Side-chain requirements of a minibinder against a Chloroflexota SprT-like protein

A surface built from aromatic side chains and proline-rich loops poses two chemical problems at once: a binder must cover its nonpolar faces, and it must accommodate the ring nitrogens and backbone groups that lose access to water as a result. The site examined here, on a SprT-like domain-containing protein from unclassified Chloroflexota, was of this kind. All structures and effects on binding described below came from computational prediction, and none was measured at the bench.

Target sequence: MRSVRGGGRPPGPMAVRSKLPTHSDADIREVLAGLPAATGYRVTVKPLRYRTAPHLQAFTFWDEPEMVLQVPEPFRPFREMVDLGADGTPIVLFRTRRDVIRFLYLHEFCHWWLYLTHGWGSSAEIACDRYALANYRRRGPVRPPSVRARGERAA

Starting binder, 78 residues: LKPLFYEELLPDLEKMSPEELFEFTIREAYKHHKLMKELKKLAKEGKVDPEEVEKFLEENGEVFDKMWELYVEKKKRQ

Backbone model:
Amino acid sequence: MRSVRGGGRPPGPMAVRSKLPTHSDADIREVLAGLPAATGYRVTVKPLRYRTAPHLQAFTFWDEPEMVLQVPEPFRPFREMVDLGADGTPIVLFRTRRDVIRFLYLHEFCHWWLYLTHGWGSSAEIACDRYALANYRRRGPVRPPSVRARGERAA
Amino acid sequence: LKPLFYEELLPDLEKMSPEELFEFTIREAYKHHKLMKELKKLAKEGKVDPEEVEKFLEENGEVFDKMWELYVEKKKRQ
């Protein structure tokens, strides 16, 4: 985003856009309630068409700027292996659209925060999955994504 | 350029509401990001020492983690 005047305009609030038939924009804001806002970004939530089984999918477009979270439709509970590196590869059951939206948001938020503050692009997948898994079902404020020792940065 | 110094900021940060602190933290993170892009460009051009740039960015980035931890503490007190 290019600064226009005043020595650097502040980024605008996070915008939410739902393309799900089951959720309005307000419903998505409620799903994400309590999570840190990705200020300056648009968060678009849309259906994921899949061939055989539901799965996780999201993207971040740094220059838009936009996060796209895809929710399997038709929805049914599904299992996903989540690679945590040295901490293993647990199988996680995603029971609801809410859980999927929150997990994907936190994964992309972690990329956004690390990119913004530390310059890491897409290389921190394990850290982002660890962050999302730890927090996607929390009810209170979440801690910032942790910047681990240089070993994680290199991974 | 001087990195943010958390101890100098803290008296002002403590006066902020959680919402004000979050907005401040994000604005400063965007300024930091813009500066990071510029410093990395200058380092690629050989105009600044890339190791000094990395040290500055790491030190400055850690301040945002501290500000966010303060935000979480303020939210718990609400």

The starting binder met the target with its second and third helices. On helix 2, F22 lay against target P36 and A37, while I26, A29, Y30, H32 and H33 ran along the target helix that carries W112, W113, L116 and T117. On helix 3, F64 and W68 also met that helix, and W68, E69, V72 and K75 reached the target loop from P141 to P145. Each design was made from, and compared with, the best one so far, called the working design. Edits always refer to binder residues.

1. L57Q, on helix 3, scored far above the starting design. The leucine had only grazed target T117, whereas the glutamine packed against target H118. Elsewhere, binder D65 gained a hydrogen bond to the same histidine, and binder H33 lost one to the backbone of target Y115. A polar amide probably suited the surroundings of the imidazole better than a hydrocarbon, although part of the benefit may have come through D65. This became the working design.

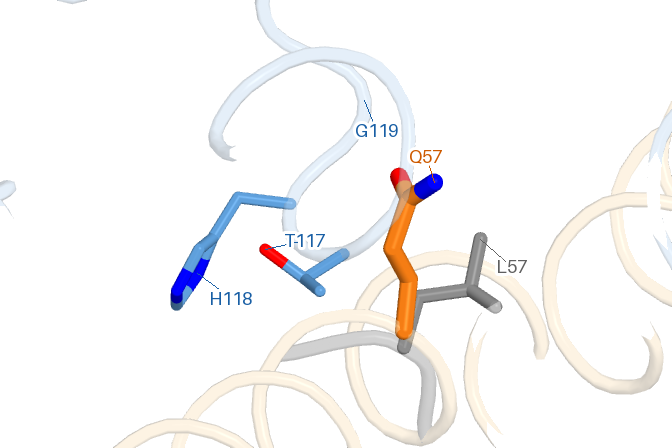
L57Q, with the old side chain in gray, the new one in orange, and target T117, H118 and G119 in blue. The close-ups each come from a single predicted structure, whose polar contacts are dashed; the description keeps to bonds found in a majority of the models.

2. With D65L, predicted binding was far weaker. The aspartate on helix 3 had formed hydrogen bonds to target W113 and H118, and the leucine variant could not be placed on the target with confidence. Leucine cannot accept a hydrogen bond from either ring, so the likely cost was leaving these polar groups without a partner. D65 was retained.

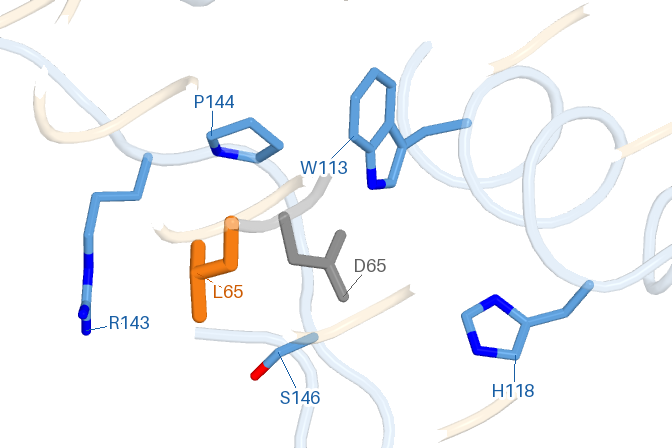
D65L beside target W113, H118, R143 and P144.

3. The combination I26T/K34R/W68H scored far below the working design and was dropped. Binder I26 had packed against target T39, W112 and W113, binder K34 against target G7, and binder W68 among target P36, F109, W113 and R143 to P145. No reliable binding arrangement emerged for the variant. Threonine and histidine plausibly offered too little nonpolar surface, but the effects of the three edits could not be separated.

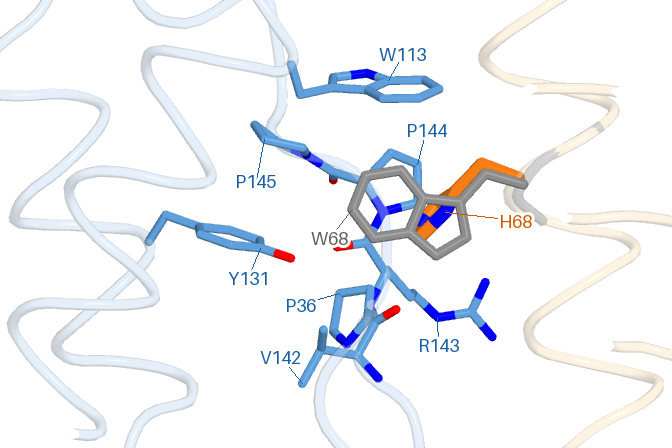
W68H, with the variant laid onto the earlier design's pose, among target P36, W113, Y131 and V142 to P145.

4. W68F strengthened predicted binding. The phenylalanine kept the packing against target P36, F109, W113, R143 and P144, while giving up the tryptophan's contact with P145 and its hydrogen bond to the V142 backbone. Binder F22 gained contact with target A37, and binder V72 lost its packing against target P141. The smaller, wholly nonpolar ring may have fitted this hollow more comfortably, though the contacts alone did not explain the gain. The edit was carried forward.

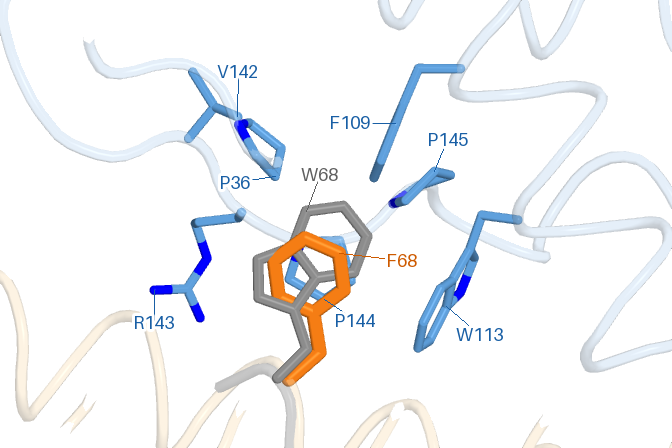
W68F surrounded by target P36, F109, W113 and V142 to P145.

5. Near the end of helix 3, K75Y scored below the working design. Tyrosine lay against target P141, as lysine had, and binder V72 regained contact with that proline. Aromatic rings often stack well on proline, but no advantage appeared here, and the contacts gave no clear reason for the decline. The lysine stayed.

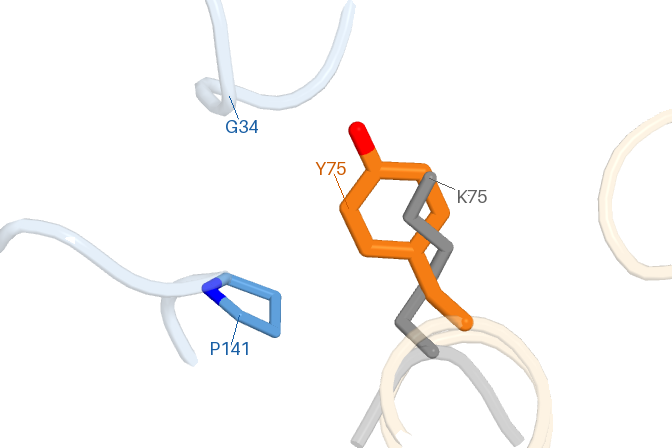
K75Y near target G34 and P141.

6. I26V left predicted binding about the same. Valine, shorter by one carbon, still reached target T39 and W112 from helix 2 but no longer met W113, and the backbone of binder G61 lost a hydrogen bond to target H118. The position apparently tolerated a smaller branched hydrophobe, but the working design kept isoleucine.

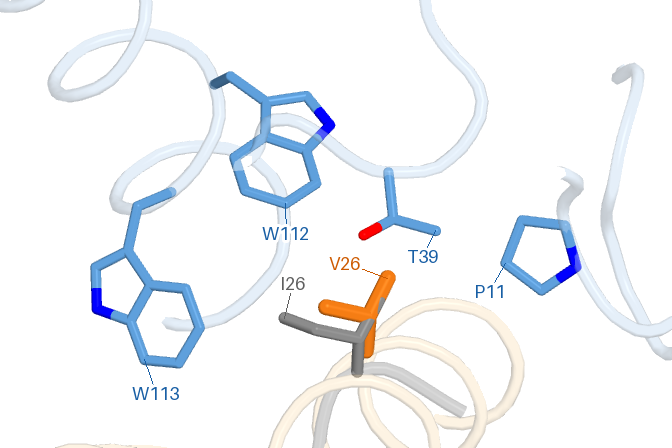
I26V facing target P11, T39, W112 and W113.

7. The K55R design scored level with the working design and was not adopted. Neither side chain made a steady contact with the target from this point on helix 3, so exchanging one positive charge for another presumably mattered little to the interface.

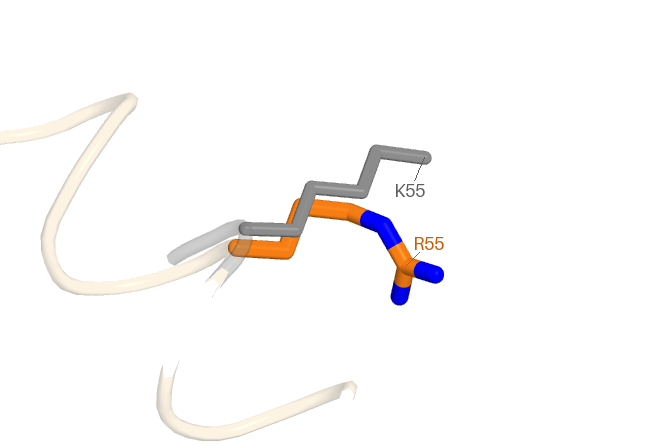
K55R, with no target residue close enough to be drawn.

8. Predicted binding was far weaker after R27A/E58P/V72L. Beforehand, binder R27 had rested on target P10, binder E58 had lacked a steady partner, and binder V72 had only brushed target P141 to R143. The variant yielded no dependable model of the complex. Proline lacks a backbone NH and could have disrupted helix 3, but the shortened side chain at 27 or the larger one at 72 might also have contributed. None of the edits was kept.

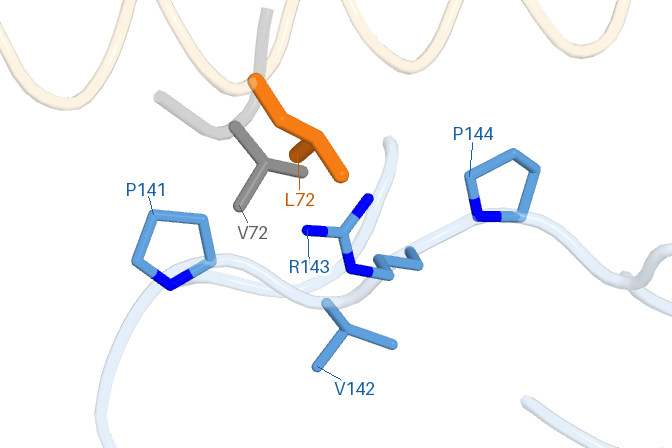
V72L beside target P141, V142, R143 and P144.

9. Q57N made no appreciable difference to predicted binding. Where glutamine had packed against target H118, the shorter asparagine formed a hydrogen bond to its backbone. Meanwhile, hydrogen bonds were lost from binder H32 to the target T117 backbone and from the binder G61 backbone to target H118. These changes may have offset one another, and Q57 remained.

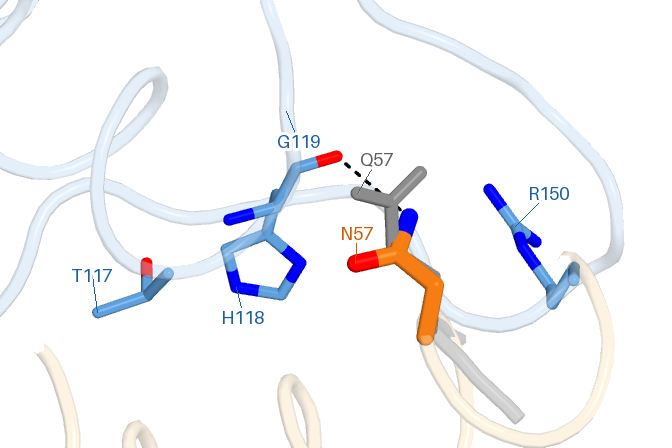
Q57N with target T117, H118, G119 and R150.

10. E62V scored about the same as the working design. Glutamate and valine alike made only marginal contact with target H118, which suggested that this helix 3 position lay too near the rim for the lost charge to matter. The edit was set aside.

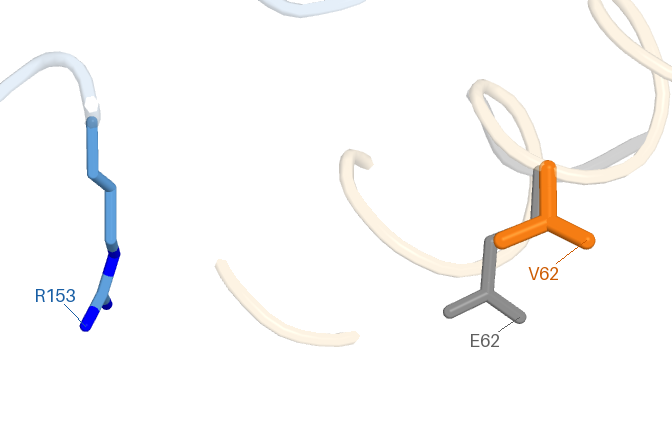
E62V shown with target R153.

11. On helix 2, F22W/R27H/A29V scored above the working design. Binder W22 kept the phenylalanine's contacts with target P36 and A37, extended to F109 and W113, and formed hydrogen bonds to T39 and the A37 backbone. Binder H27 met target P11 as well as P10, and binder V29 reached target W113 and T117 in addition to L116. Binder Q57 also gained a hydrogen bond to the target H118 backbone, while binder T25 lost its packing against target W113 and binder G61 its backbone hydrogen bond to target H118. Fuller coverage of the nonpolar surface probably helped, although no single edit could be credited. All three entered the working design.

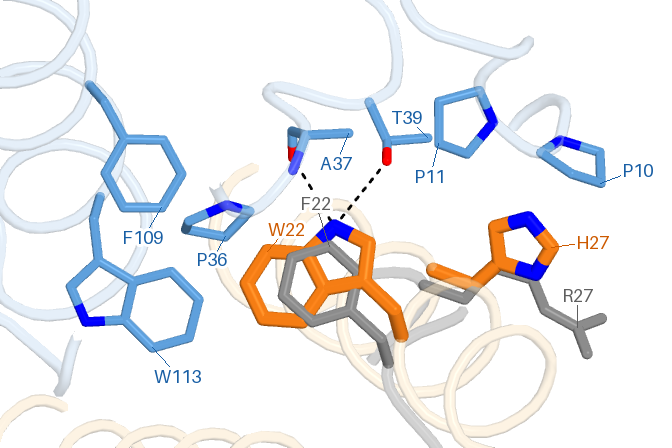
F22W and R27H with target P10, P11, P36, A37, T39, F109 and W113.

12. With H33W, predicted binding was essentially unchanged. Tryptophan lay against target Y115 and L116 just as histidine had, and the hydrogen bond from the binder G61 backbone to target H118 returned. The larger ring found no additional partner from this part of helix 2, and histidine was retained.

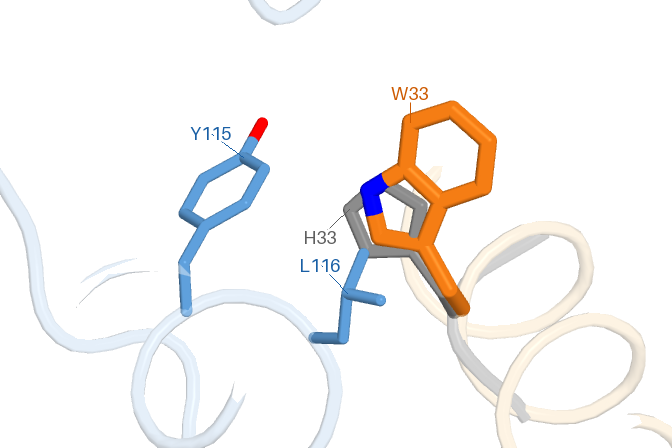
H33W against target Y115 and L116.

13. E62D scored on a par with the working design. Aspartate formed a salt bridge with target R148, whereas glutamate had merely skimmed target H118. Binder G61 recovered its backbone hydrogen bond to that histidine, and binder H27 lost contact with target P11. A peripheral ion pair competes with water and may have been worth little, consistent with the earlier tolerance of valine here. E62 stayed in place.

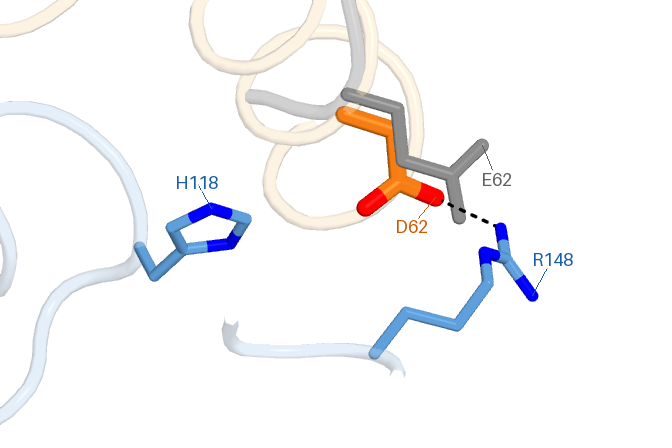
E62D near target H118 and R148.

14. F68I scored far below the working design and was rejected. Isoleucine kept contact with target W113 and P144 but lost P36, F109 and R143, and the binder shifted on the target. Binder W22 and Y71 now met target P144, and binder T25 met target W113, but binder H27 left target P10 and binder H32 lost both its packing and its hydrogen bond to target T117. A short, branched side chain apparently could not span the hollow as a flat ring did, with consequences that reached helix 2.

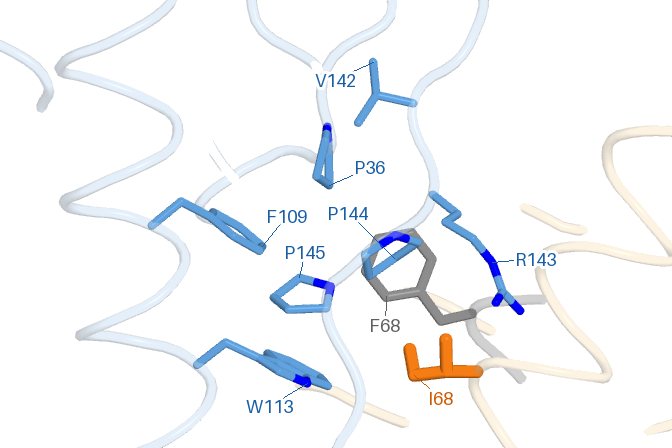
F68I among target P36, F109, W113 and V142 to P145.

15. Predicted binding held steady with K76M. Methionine rested on target P141 from the end of helix 3, as lysine had, suggesting that an aliphatic chain sufficed for this contact with or without a charge. The working design was left as it stood.

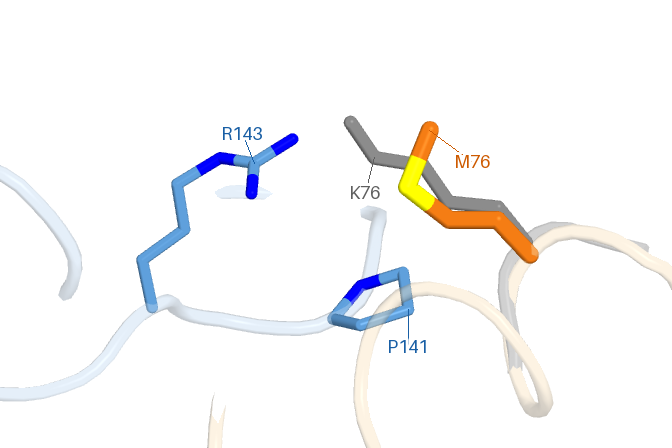
K76M beside target P141 and R143.

16. H27R/K34R/K55R scored about level with the working design. Arginine at binder position 27 kept target P10 but lost P11. Binder R34 packed against target G7 and G8 and formed a hydrogen bond to the G7 backbone, where lysine had hardly reached G8. Position 55 still had no steady partner, and binder W22 gained contact with target W112. Contacts with a glycine-rich, probably mobile segment may have added little, and the result suggested that histidine at 27 was not essential. The edits were not carried forward.

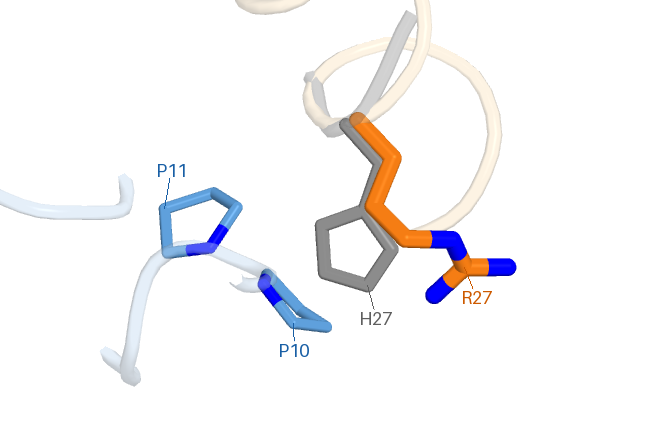
H27R with target P10 and P11.

The best design overall was design 11, which carried F22W/R27H/A29V/L57Q/W68F and scored far above the start, with a confidently predicted interface.

Final sequence: LKPLFYEELLPDLEKMSPEELWEFTIHEVYKHHKLMKELKKLAKEGKVDPEEVEKFQEENGEVFDKMFELYVEKKKRQ

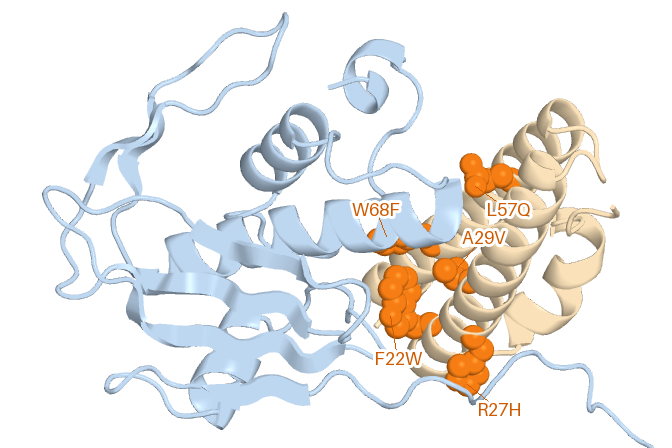
The whole final complex, with the target in pale blue, the binder in pale orange, and the side chains that differ from the start as orange spheres.

The predictions favored a binder that enclosed target W113 and its neighbors in nonpolar side chains. At binder position 68, phenylalanine was preferred to tryptophan and strongly preferred to isoleucine. Binder W22 and V29, favored as part of a joint edit, shared this surface with F64, while either isoleucine or valine served at 26. Polar partners bordered this core: an aspartate at 65 for target W113 and H118, and an amide at 57, glutamine or asparagine, for target H118. Binder Y30 and H32 supplied further hydrogen bonds, and binder E54 and E69 paired with target R153 and R143, although these positions were never varied.

The substitutions tried at binder positions 33, 55, 62 and 76 changed predicted binding little, even when one added a salt bridge. The predictions disfavored leucine at 57 or 65, loss of the aromatic ring at 68, and tyrosine at 75. On the less direct evidence of combined edits, they also argued against small polar replacements in the nonpolar core and against proline within helix 3.